# A minibinder against an Spx/MgsR family regulator

The target is an Spx/MgsR family RNA polymerase-binding regulatory protein from Larsenimonas rhizosphaerae: MFTFLGLSTCDTCRKARRWLDNAGIDYQVIDVRKDTVSAERRRSLLEQVGPATLINRRSTTWRNLSESERQSLENDQGLDAADHLLESSPSLMKRPILMASDKVVMVGFDATRYQQLINDSGDAPTA

The starting binder, a 66-residue minibinder: SLEELMEALDELMDTHRKIRSRYRAAARKYPGDKRMLAYIYSILLFYSVLIMALEFIVDAEAARQQ

Structure prediction before any mutation:
């Protein structure tokens, strides 16, 4: 069972979901703004992906951070700093994220990588 | 607005995905009930058409704003 973390107004997320739907893949959806991402899931994502990868550094929210806040992400306490930032500003979370059970299997969307993932899982789509 | 159109499209996709899951469960549990399965499938086709139409509108609106 796949779980898809995304955002309803994200075009890349829409394209990824259309790919999954056209391939006949079953999945659950978590919207990072509308749904609650539990503290436990957030920490699991940070541990699997890392704060440098999980945080969307191209957002206005990122640019509004102080220099000390940005530097805290690169020291020994970067996981805690990222957890705090993502709790207060969920839209900072990079998306889409695809998980198999609780394991992150993809960050971002690429049709070739998605196809390879499905081929390796042995979960061939049917009509 | 574009945001509103994208939200509506997301909701249609969610509904279609949930109905597809129900269709697959029904097909596994009641493979001989062809009337029910055909009915649910016709609903899936209807939503597929709506999704394609709204996706075209979303794409056109996004292009206009660029």
């Amino acid at each position: 069972m796949f779980t898809f973390l995304g955002l309803s107004t994200c075009d890349t997320c829409r394209k990824a979901r259309r790919w999954l739907d056209n391939a006949g893949i079953d999945y659950q959806v978590i919207d990072v703004r509308k749904d609650t991402v539990s503290a436990e899931r957030r920490r699991s994502l940070l541990e699997q992906v890392g704060p440098a990868t999980l945080i969307n550094r191209r957002s206005t929210t990122w640019r509004n951070l102080s220099e000390s806040e940005r530097q805290s992400l690169e020291n020994d306490q970067g996981l805690d700093a990222a957890d705090h930032l993502l709790e207060s500003s969920p839209s900072l979370m990079k998306r889409p994220i695809l998980m198999a059970s609780d394991k992150v299997v993809m960050v971002g969307f690429d049709a070739t990588r998605y196809q390879q993932l499905i081929n390796d899982s042995g979960d061939a789509p049917t009509a | 607005s574009l945001e509103e159109l994208m939200e509506a499209l997301d909701e249609l996709m969610d509904t279609h995905r949930k109905i597809r899951s129900r269709y697959r469960a029904a097909a596994r549990k009641y493979p001989g009930d062809k009337r029910m399965l055909a009915y649910i499938y016709s609903i899936l086709l209807f939503y597929s058409v709506l999704i394609m139409a709204l996706e075209f509108i979303v794409d056109a609106e996004a292009a206009r704003q660029q």

The site centres on a target helix bearing Asp11, Arg14, Arg17, Arg18 and Asp21. Around it lie loops with Ser8, Thr9, Cys10, Gly24, Ile25, Asp26 and Lys34, and a strand with Tyr27 and Val29. The binder meets this surface with two helices.

All structures and outcomes here come from a computational model, and none is measured. Each design makes one swap in the incumbent, the best binder so far, and is compared with it.

## Charged contacts and the binder's outer positions

Design 1 is Glu55→Gln. On binder helix 2, Glu55 lies against target Arg14 and Arg18 and forms salt bridges with both. How does this swap affect complex formation?

Result: Complex formation is predicted to be strongly disfavoured. The model no longer places the binder reliably. Glutamine keeps the shape of glutamate but lacks its charge, which suggests that the arginines need an acid here.

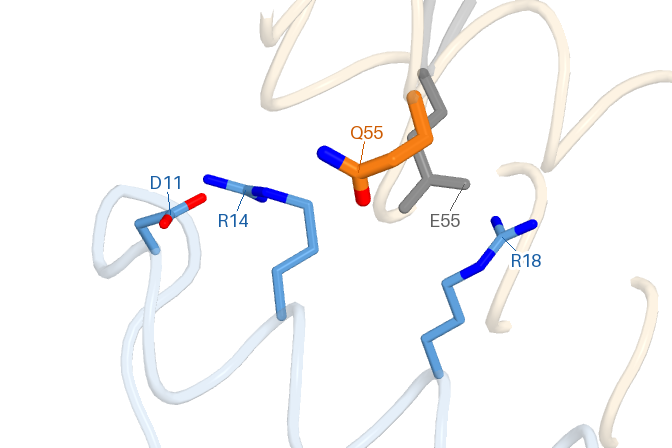
Glu55→Gln with target Asp11, Arg14 and Arg18, showing the old side chain in gray, the new one in orange and target residues in blue. Here and below, any dashes link polar atoms that lie close in one sampled model; only those that persist from model to model count as bonds in the text.

Design 2 is Glu7→Asp. Glu7, on helix 1, hydrogen-bonds to target Ser8, touches Thr9 and pairs with Lys34. What would you expect this to do to binding strength?

Result: Probably weaken it, the model predicts. Asp7 keeps the Ser8 bond but leaves Thr9 and Lys34, pairing with target Arg33 instead, as does binder Glu3. The shorter acid may lack the reach for the original arrangement.

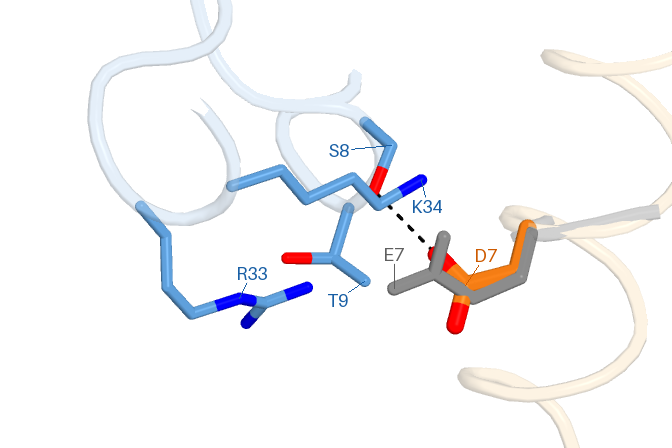
Glu7→Asp with target Ser8, Thr9, Arg33 and Lys34.

Design 3 is Ala62→Ile. Ala62, late in helix 2, has no lasting contact with the target. Is this a gain or a loss for binding?

Result: Seemingly a gain, as modelled, and this design becomes the incumbent. Ile62 rests against target Asp11, and binder Arg24 gains a hydrogen bond to the backbone of target Thr126. The larger side chain plausibly adds packing where alanine falls short.

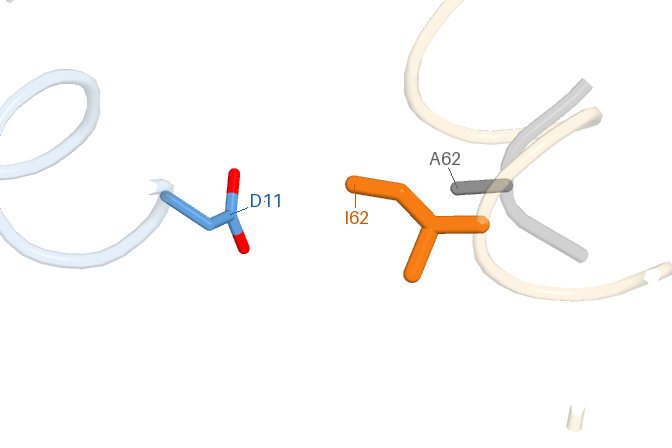
Ala62→Ile with target Asp11.

Design 4 is Glu11→Arg, a charge reversal on helix 1. Binder Glu11 makes no consistent target contact. Is the variant a stronger or a weaker candidate?

Result: Neither; its predicted binding seems equivalent, and the incumbent stays. Arg11 also stays clear of the target, which likely explains why its charge matters little. Binder Arg24 loses its bond to the Thr126 backbone at no evident cost.

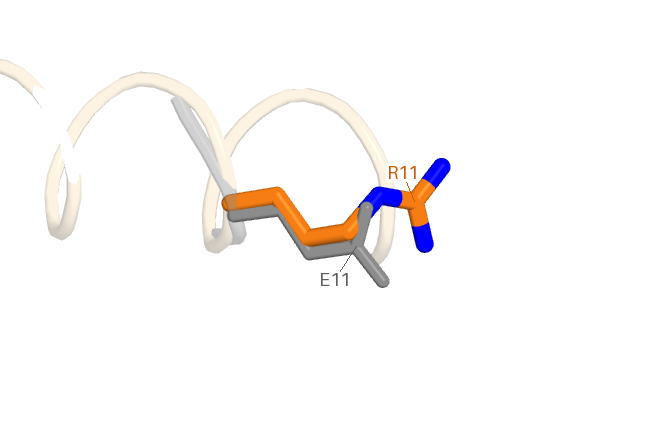
Glu11→Arg, with no target residue near enough to draw.

## Along helix 1

Design 5 is Leu9→Asn. Binder Leu9 packs against target Arg14. Is this version a better binder than the incumbent?

Result: No, it is predicted to be a poorer binder. Asn9 only grazes Arg14, and binder Ile51 loses its packing on target Arg18. Arginine has a hydrocarbon stem beneath its charged tip, and a small polar amide probably covers that stem less well than leucine.

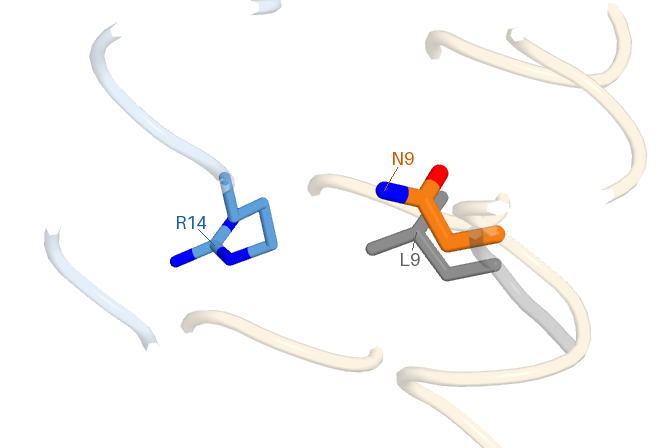
Leu9→Asn with target Arg14.

Design 6 is Asp10→Glu. Binder Asp10 touches target Ser8, forms a salt bridge with target Arg17 and sits near the similarly charged Asp31. Would the swap help or hurt the interaction?

Result: Hurt, according to the prediction. Glu10 keeps the same partners, but binder Glu7 loses its contacts with Ser8 and Thr9, and binder Arg17 comes away from target Val29. The extra methylene may nudge the helix out of its close fit.

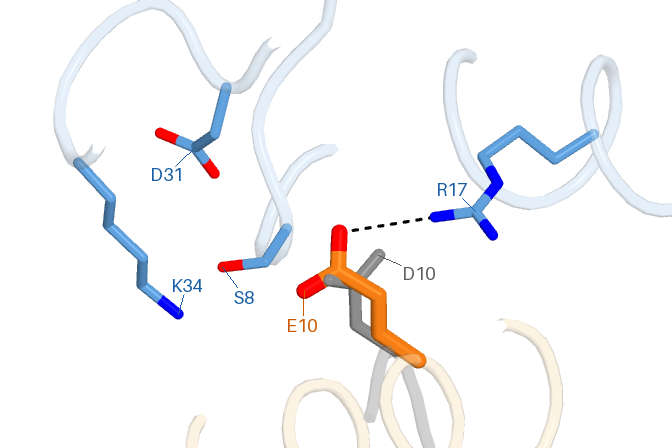
Asp10→Glu with target Ser8, Arg17, Asp31 and Lys34.

Design 7 is Arg24→Thr. Binder Arg24 pairs with target Asp26, hydrogen-bonds to the backbone of Gly24, and both bonds to and lies against Thr126. What happens to complex formation?

Result: It is predicted to be disfavoured. Thr24 holds no regular contact with the target, and binder Arg17 again leaves Val29. Threonine appears to lack both the length and the charge needed to engage this loop.

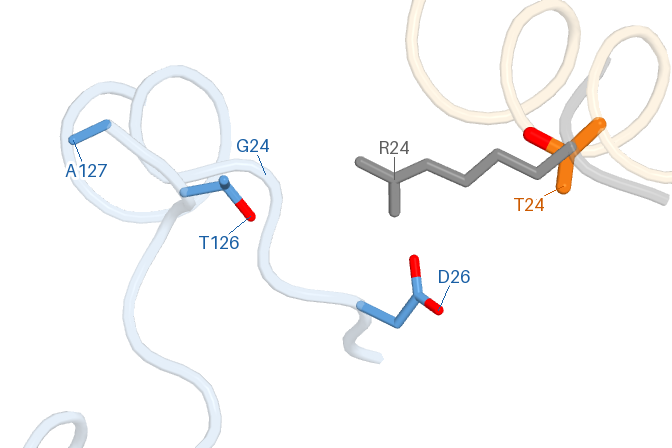
Arg24→Thr with target Gly24, Asp26, Thr126 and Ala127.

Design 8 is Ala8→Ser. Binder Ala8 has no persistent partner on the target. What, if anything, should this do to binding strength?

Result: Probably nothing, by the model's estimate, so the swap is not kept. The new serine finds no partner either, and a small change away from the interface seems easily tolerated.

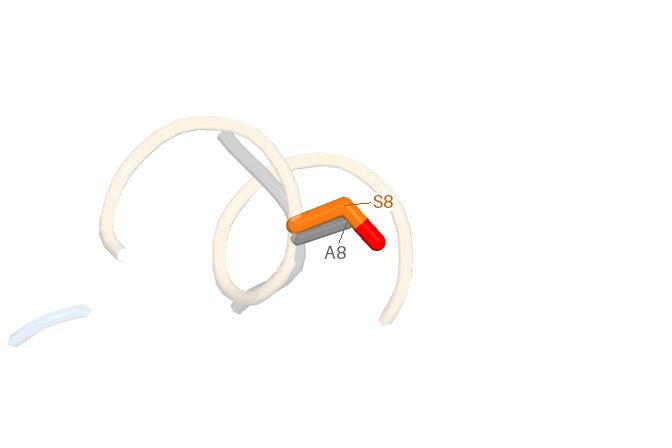
Ala8→Ser, with no target residue within drawing range.

Design 9 is Leu9→Phe, which puts an aromatic ring in place of the leucine that lies against target Arg14. Would you call it a gain or a loss?

Result: Seemingly a loss in predicted binding. Phe9 still packs on Arg14, and binder Met13 and His16 gain contacts with target Asp21, but the salt bridge from binder Glu55 to Arg14 disappears. The ring may crowd the arginine away from its acid. Taken with the asparagine variant, this suggests that both size and nonpolar character matter here.

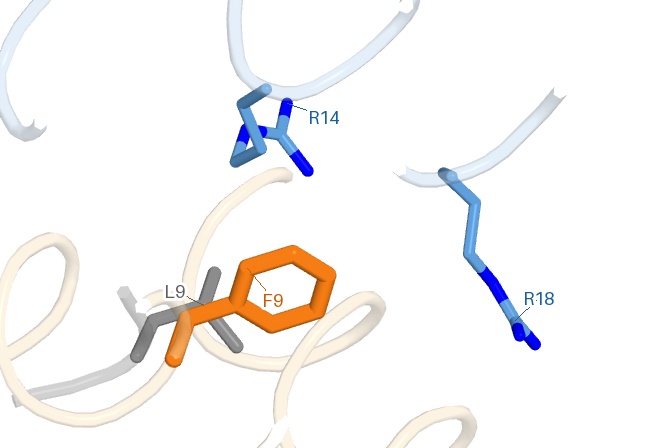
Leu9→Phe with target Arg14 and Arg18.

Design 10 is Arg20→Lys. Binder Arg20 forms a salt bridge with target Asp21 and a hydrogen bond to the backbone of Ile25. Does lysine make a stronger or a weaker candidate?

Result: Weaker, it seems from the prediction. Lys20 merely brushes Asp21, and binder Arg24 loses its bonds to the Gly24 and Thr126 backbones. Charge alone looks insufficient: arginine's broad guanidinium group can serve an acid and a backbone carbonyl together more readily than lysine's single amine.

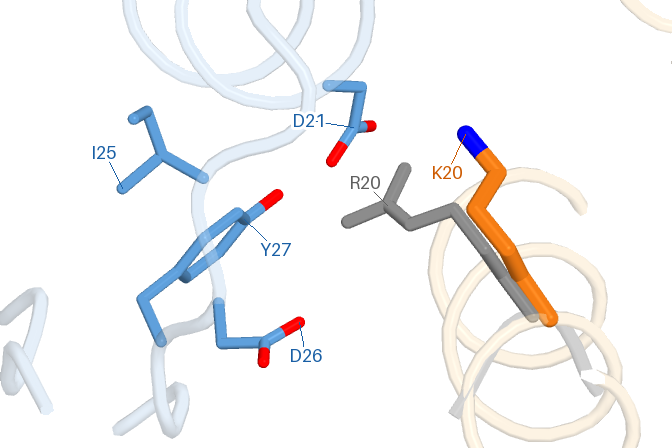
Arg20→Lys with target Asp21, Ile25, Asp26 and Tyr27.

Design 11 is Arg24→Asn, offering an amide in place of the arginine that contacts target Gly24, Asp26 and Thr126. Does it bind better than the incumbent?

Result: No, the model rates it a poorer binder. Asn24 makes only glancing contact with Asp26. Like threonine, it can form hydrogen bonds but is short and neutral, so reach, charge or both probably account for arginine's advantage.

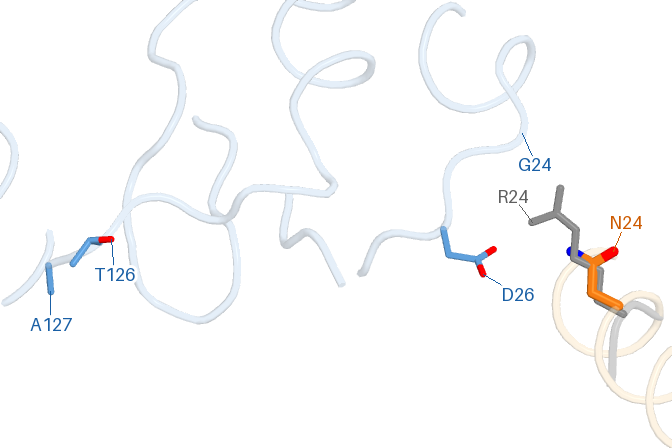
Arg24→Asn with target Gly24, Asp26, Thr126 and Ala127.

## Around target Arg18 and Asp21

Design 12 is Glu55→Asp. In the incumbent, Glu55 bridges target Arg14 and Arg18 and packs against the latter. Would a shorter acid help or hurt?

Result: Help, the model predicts, and this becomes the incumbent, carrying Ala62→Ile + Glu55→Asp. Asp55 makes the same contacts, so they do not explain the gain. Unlike glutamine it keeps the charge, and its less flexible side chain may hold that charge in a better position.

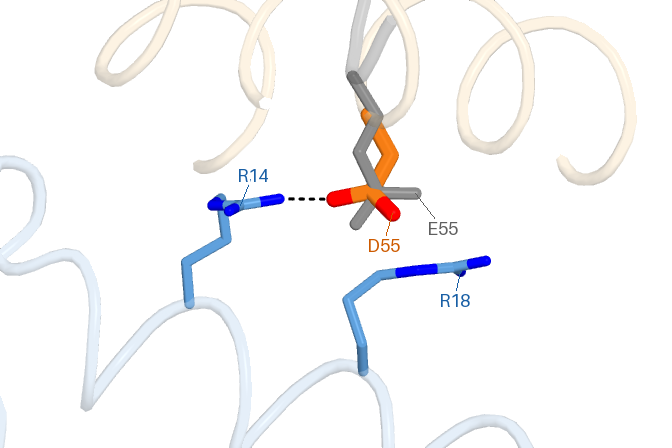
Glu55→Asp with target Arg14 and Arg18.

Design 13 is Met52→Ala. Met52, on helix 2, only skims target Arg18. What is the effect on complex formation?

Result: The swap is predicted to leave complex formation essentially unaffected, and it is not carried forward. Ala52 has similarly faint contact with Arg18, implying that methionine's bulk contributes little to the interface.

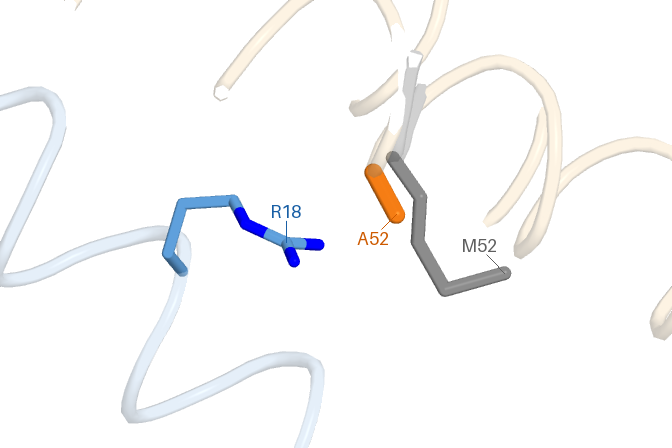
Met52→Ala with target Arg18.

Design 14 is His16→Glu. His16, on helix 1, has no settled contact with the target. How would you expect binding strength to respond?

Result: It probably weakens, as modelled. Glu16 brings a negative charge close to target Asp21, and repulsion is the likely cause. A position without contacts can still lie within range of the target's charges.

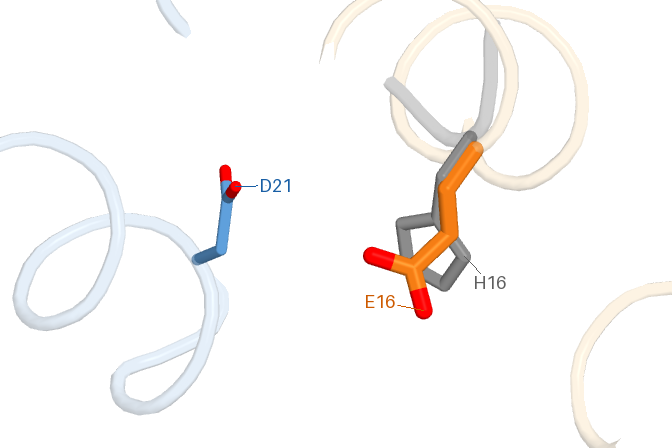
His16→Glu with target Asp21.

## The Thr9 loop and the target helix

Design 15 is Met6→Val. Met6, early in helix 1, nestles against target Thr9, Cys10 and Asp11. Is this a gain or a loss?

Result: Seemingly a large loss in predicted binding, with no dependable arrangement of the complex. Methionine's long, flexible chain can follow the contour of these residues. Valine, short and branched near the backbone, probably cannot, and it also suits a helix less well.

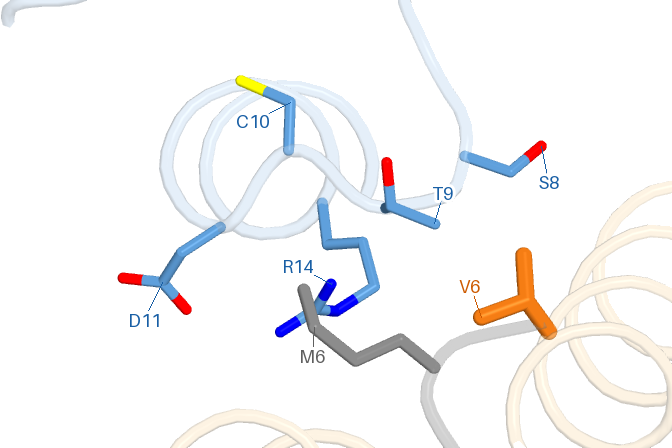
Met6→Val with target Ser8, Thr9, Cys10, Asp11 and Arg14.

Design 16 is His16→Arg, placing a positive charge where the binder's histidine has no regular target partner. Is this a stronger or a weaker candidate?

Result: Neither; it seems equivalent in the model, and His16 stays. Arg16 just reaches target Asp21 without forming a steady salt bridge. It avoids the repulsion inferred for glutamate but may add little because binder Arg20 already pairs with that acid.

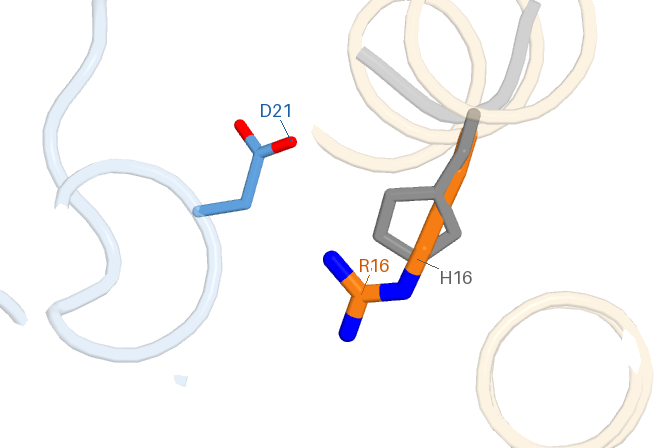
His16→Arg with target Asp21.

Design 17 is Glu3→Leu. Glu3, near the start of helix 1, leans on target Thr9. Is the leucine version a better binder than the incumbent?

Result: No, they are predicted to be on par, and the incumbent stands. Leu3 leans on Thr9 too, suggesting that this contact needs no charge. Binder Arg20 loses a hydrogen bond to the backbone of target Asp21 without a clear penalty.

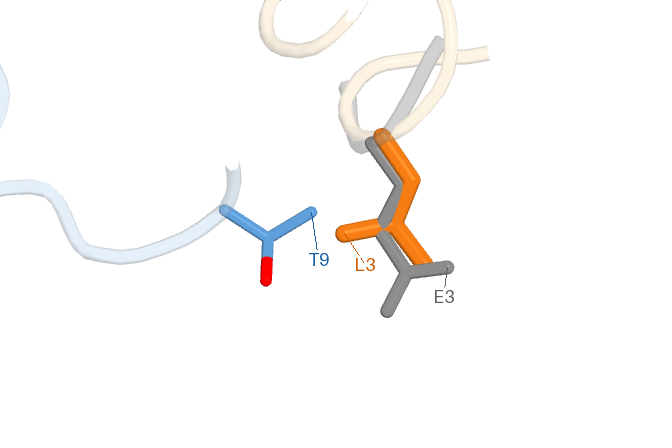
Glu3→Leu with target Thr9.

Design 18 is Ile51→Phe. Ile51, on helix 2, packs against target Arg18. Would the swap help or hurt the interaction?

Result: Hurt, and by a wide predicted margin. Phe51 touches both Arg18 and target Asp21, and binder Asp59 gains a salt bridge with Arg18, while binder Arg20 loses its bond to the Asp21 backbone. These changes do not readily explain so large a drop, though the ring may be too bulky for the space.

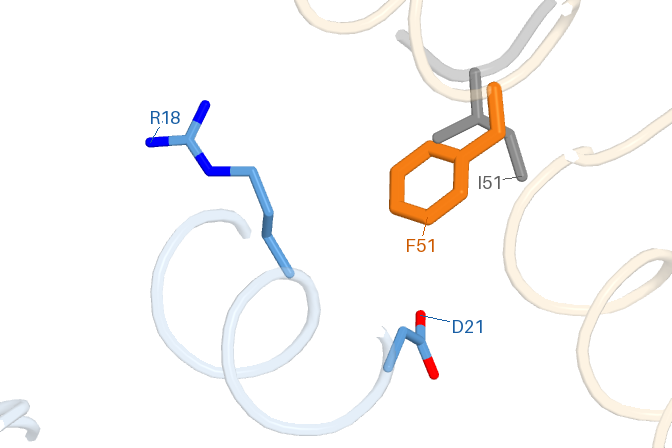
Ile51→Phe with target Arg18 and Asp21.

## The resulting interface

The best binder overall is design 12, with Ala62→Ile + Glu55→Asp. It is predicted to bind far better than the starting binder, and its interface is modelled with confidence.

Its sequence: SLEELMEALDELMDTHRKIRSRYRAAARKYPGDKRMLAYIYSILLFYSVLIMALDFIVDAEIARQQ

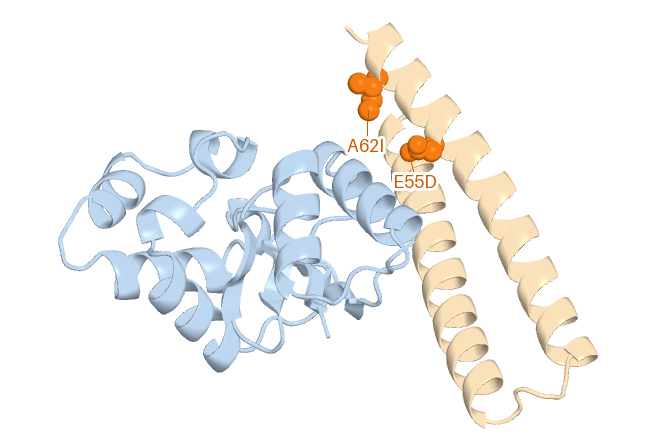
The whole final complex, with the target pale blue, the binder pale orange and the side chains that differ from the start as orange spheres.

## What this target wants from a binder

The predictions favour an acid at binder position 55, preferably aspartate, to engage target Arg14 and Arg18. Around it they favour aliphatic packing, with Leu9 on Arg14 and Ile51 on Arg18. Beside these, binder Met6 covers target Thr9, Cys10 and Asp11, and Ile62 adds packing on Asp11.

Along helix 1, the preferred charged residues also have particular lengths and shapes. Binder Glu7 reaches target Lys34, the shorter Asp10 meets target Arg17, and Arg20 and Arg24 pair with target Asp21 and Asp26 while bonding to the nearby backbone. Binder positions 3, 8, 11 and 52 tolerate the swaps tried.

The largest predicted losses come from neutralising position 55, shortening Met6 to valine and putting phenylalanine at 51. The predictions also advise against asparagine or phenylalanine at 9, an acid at 16, lysine at 20, short neutral residues at 24, and changing the length of the acids at 7 and 10.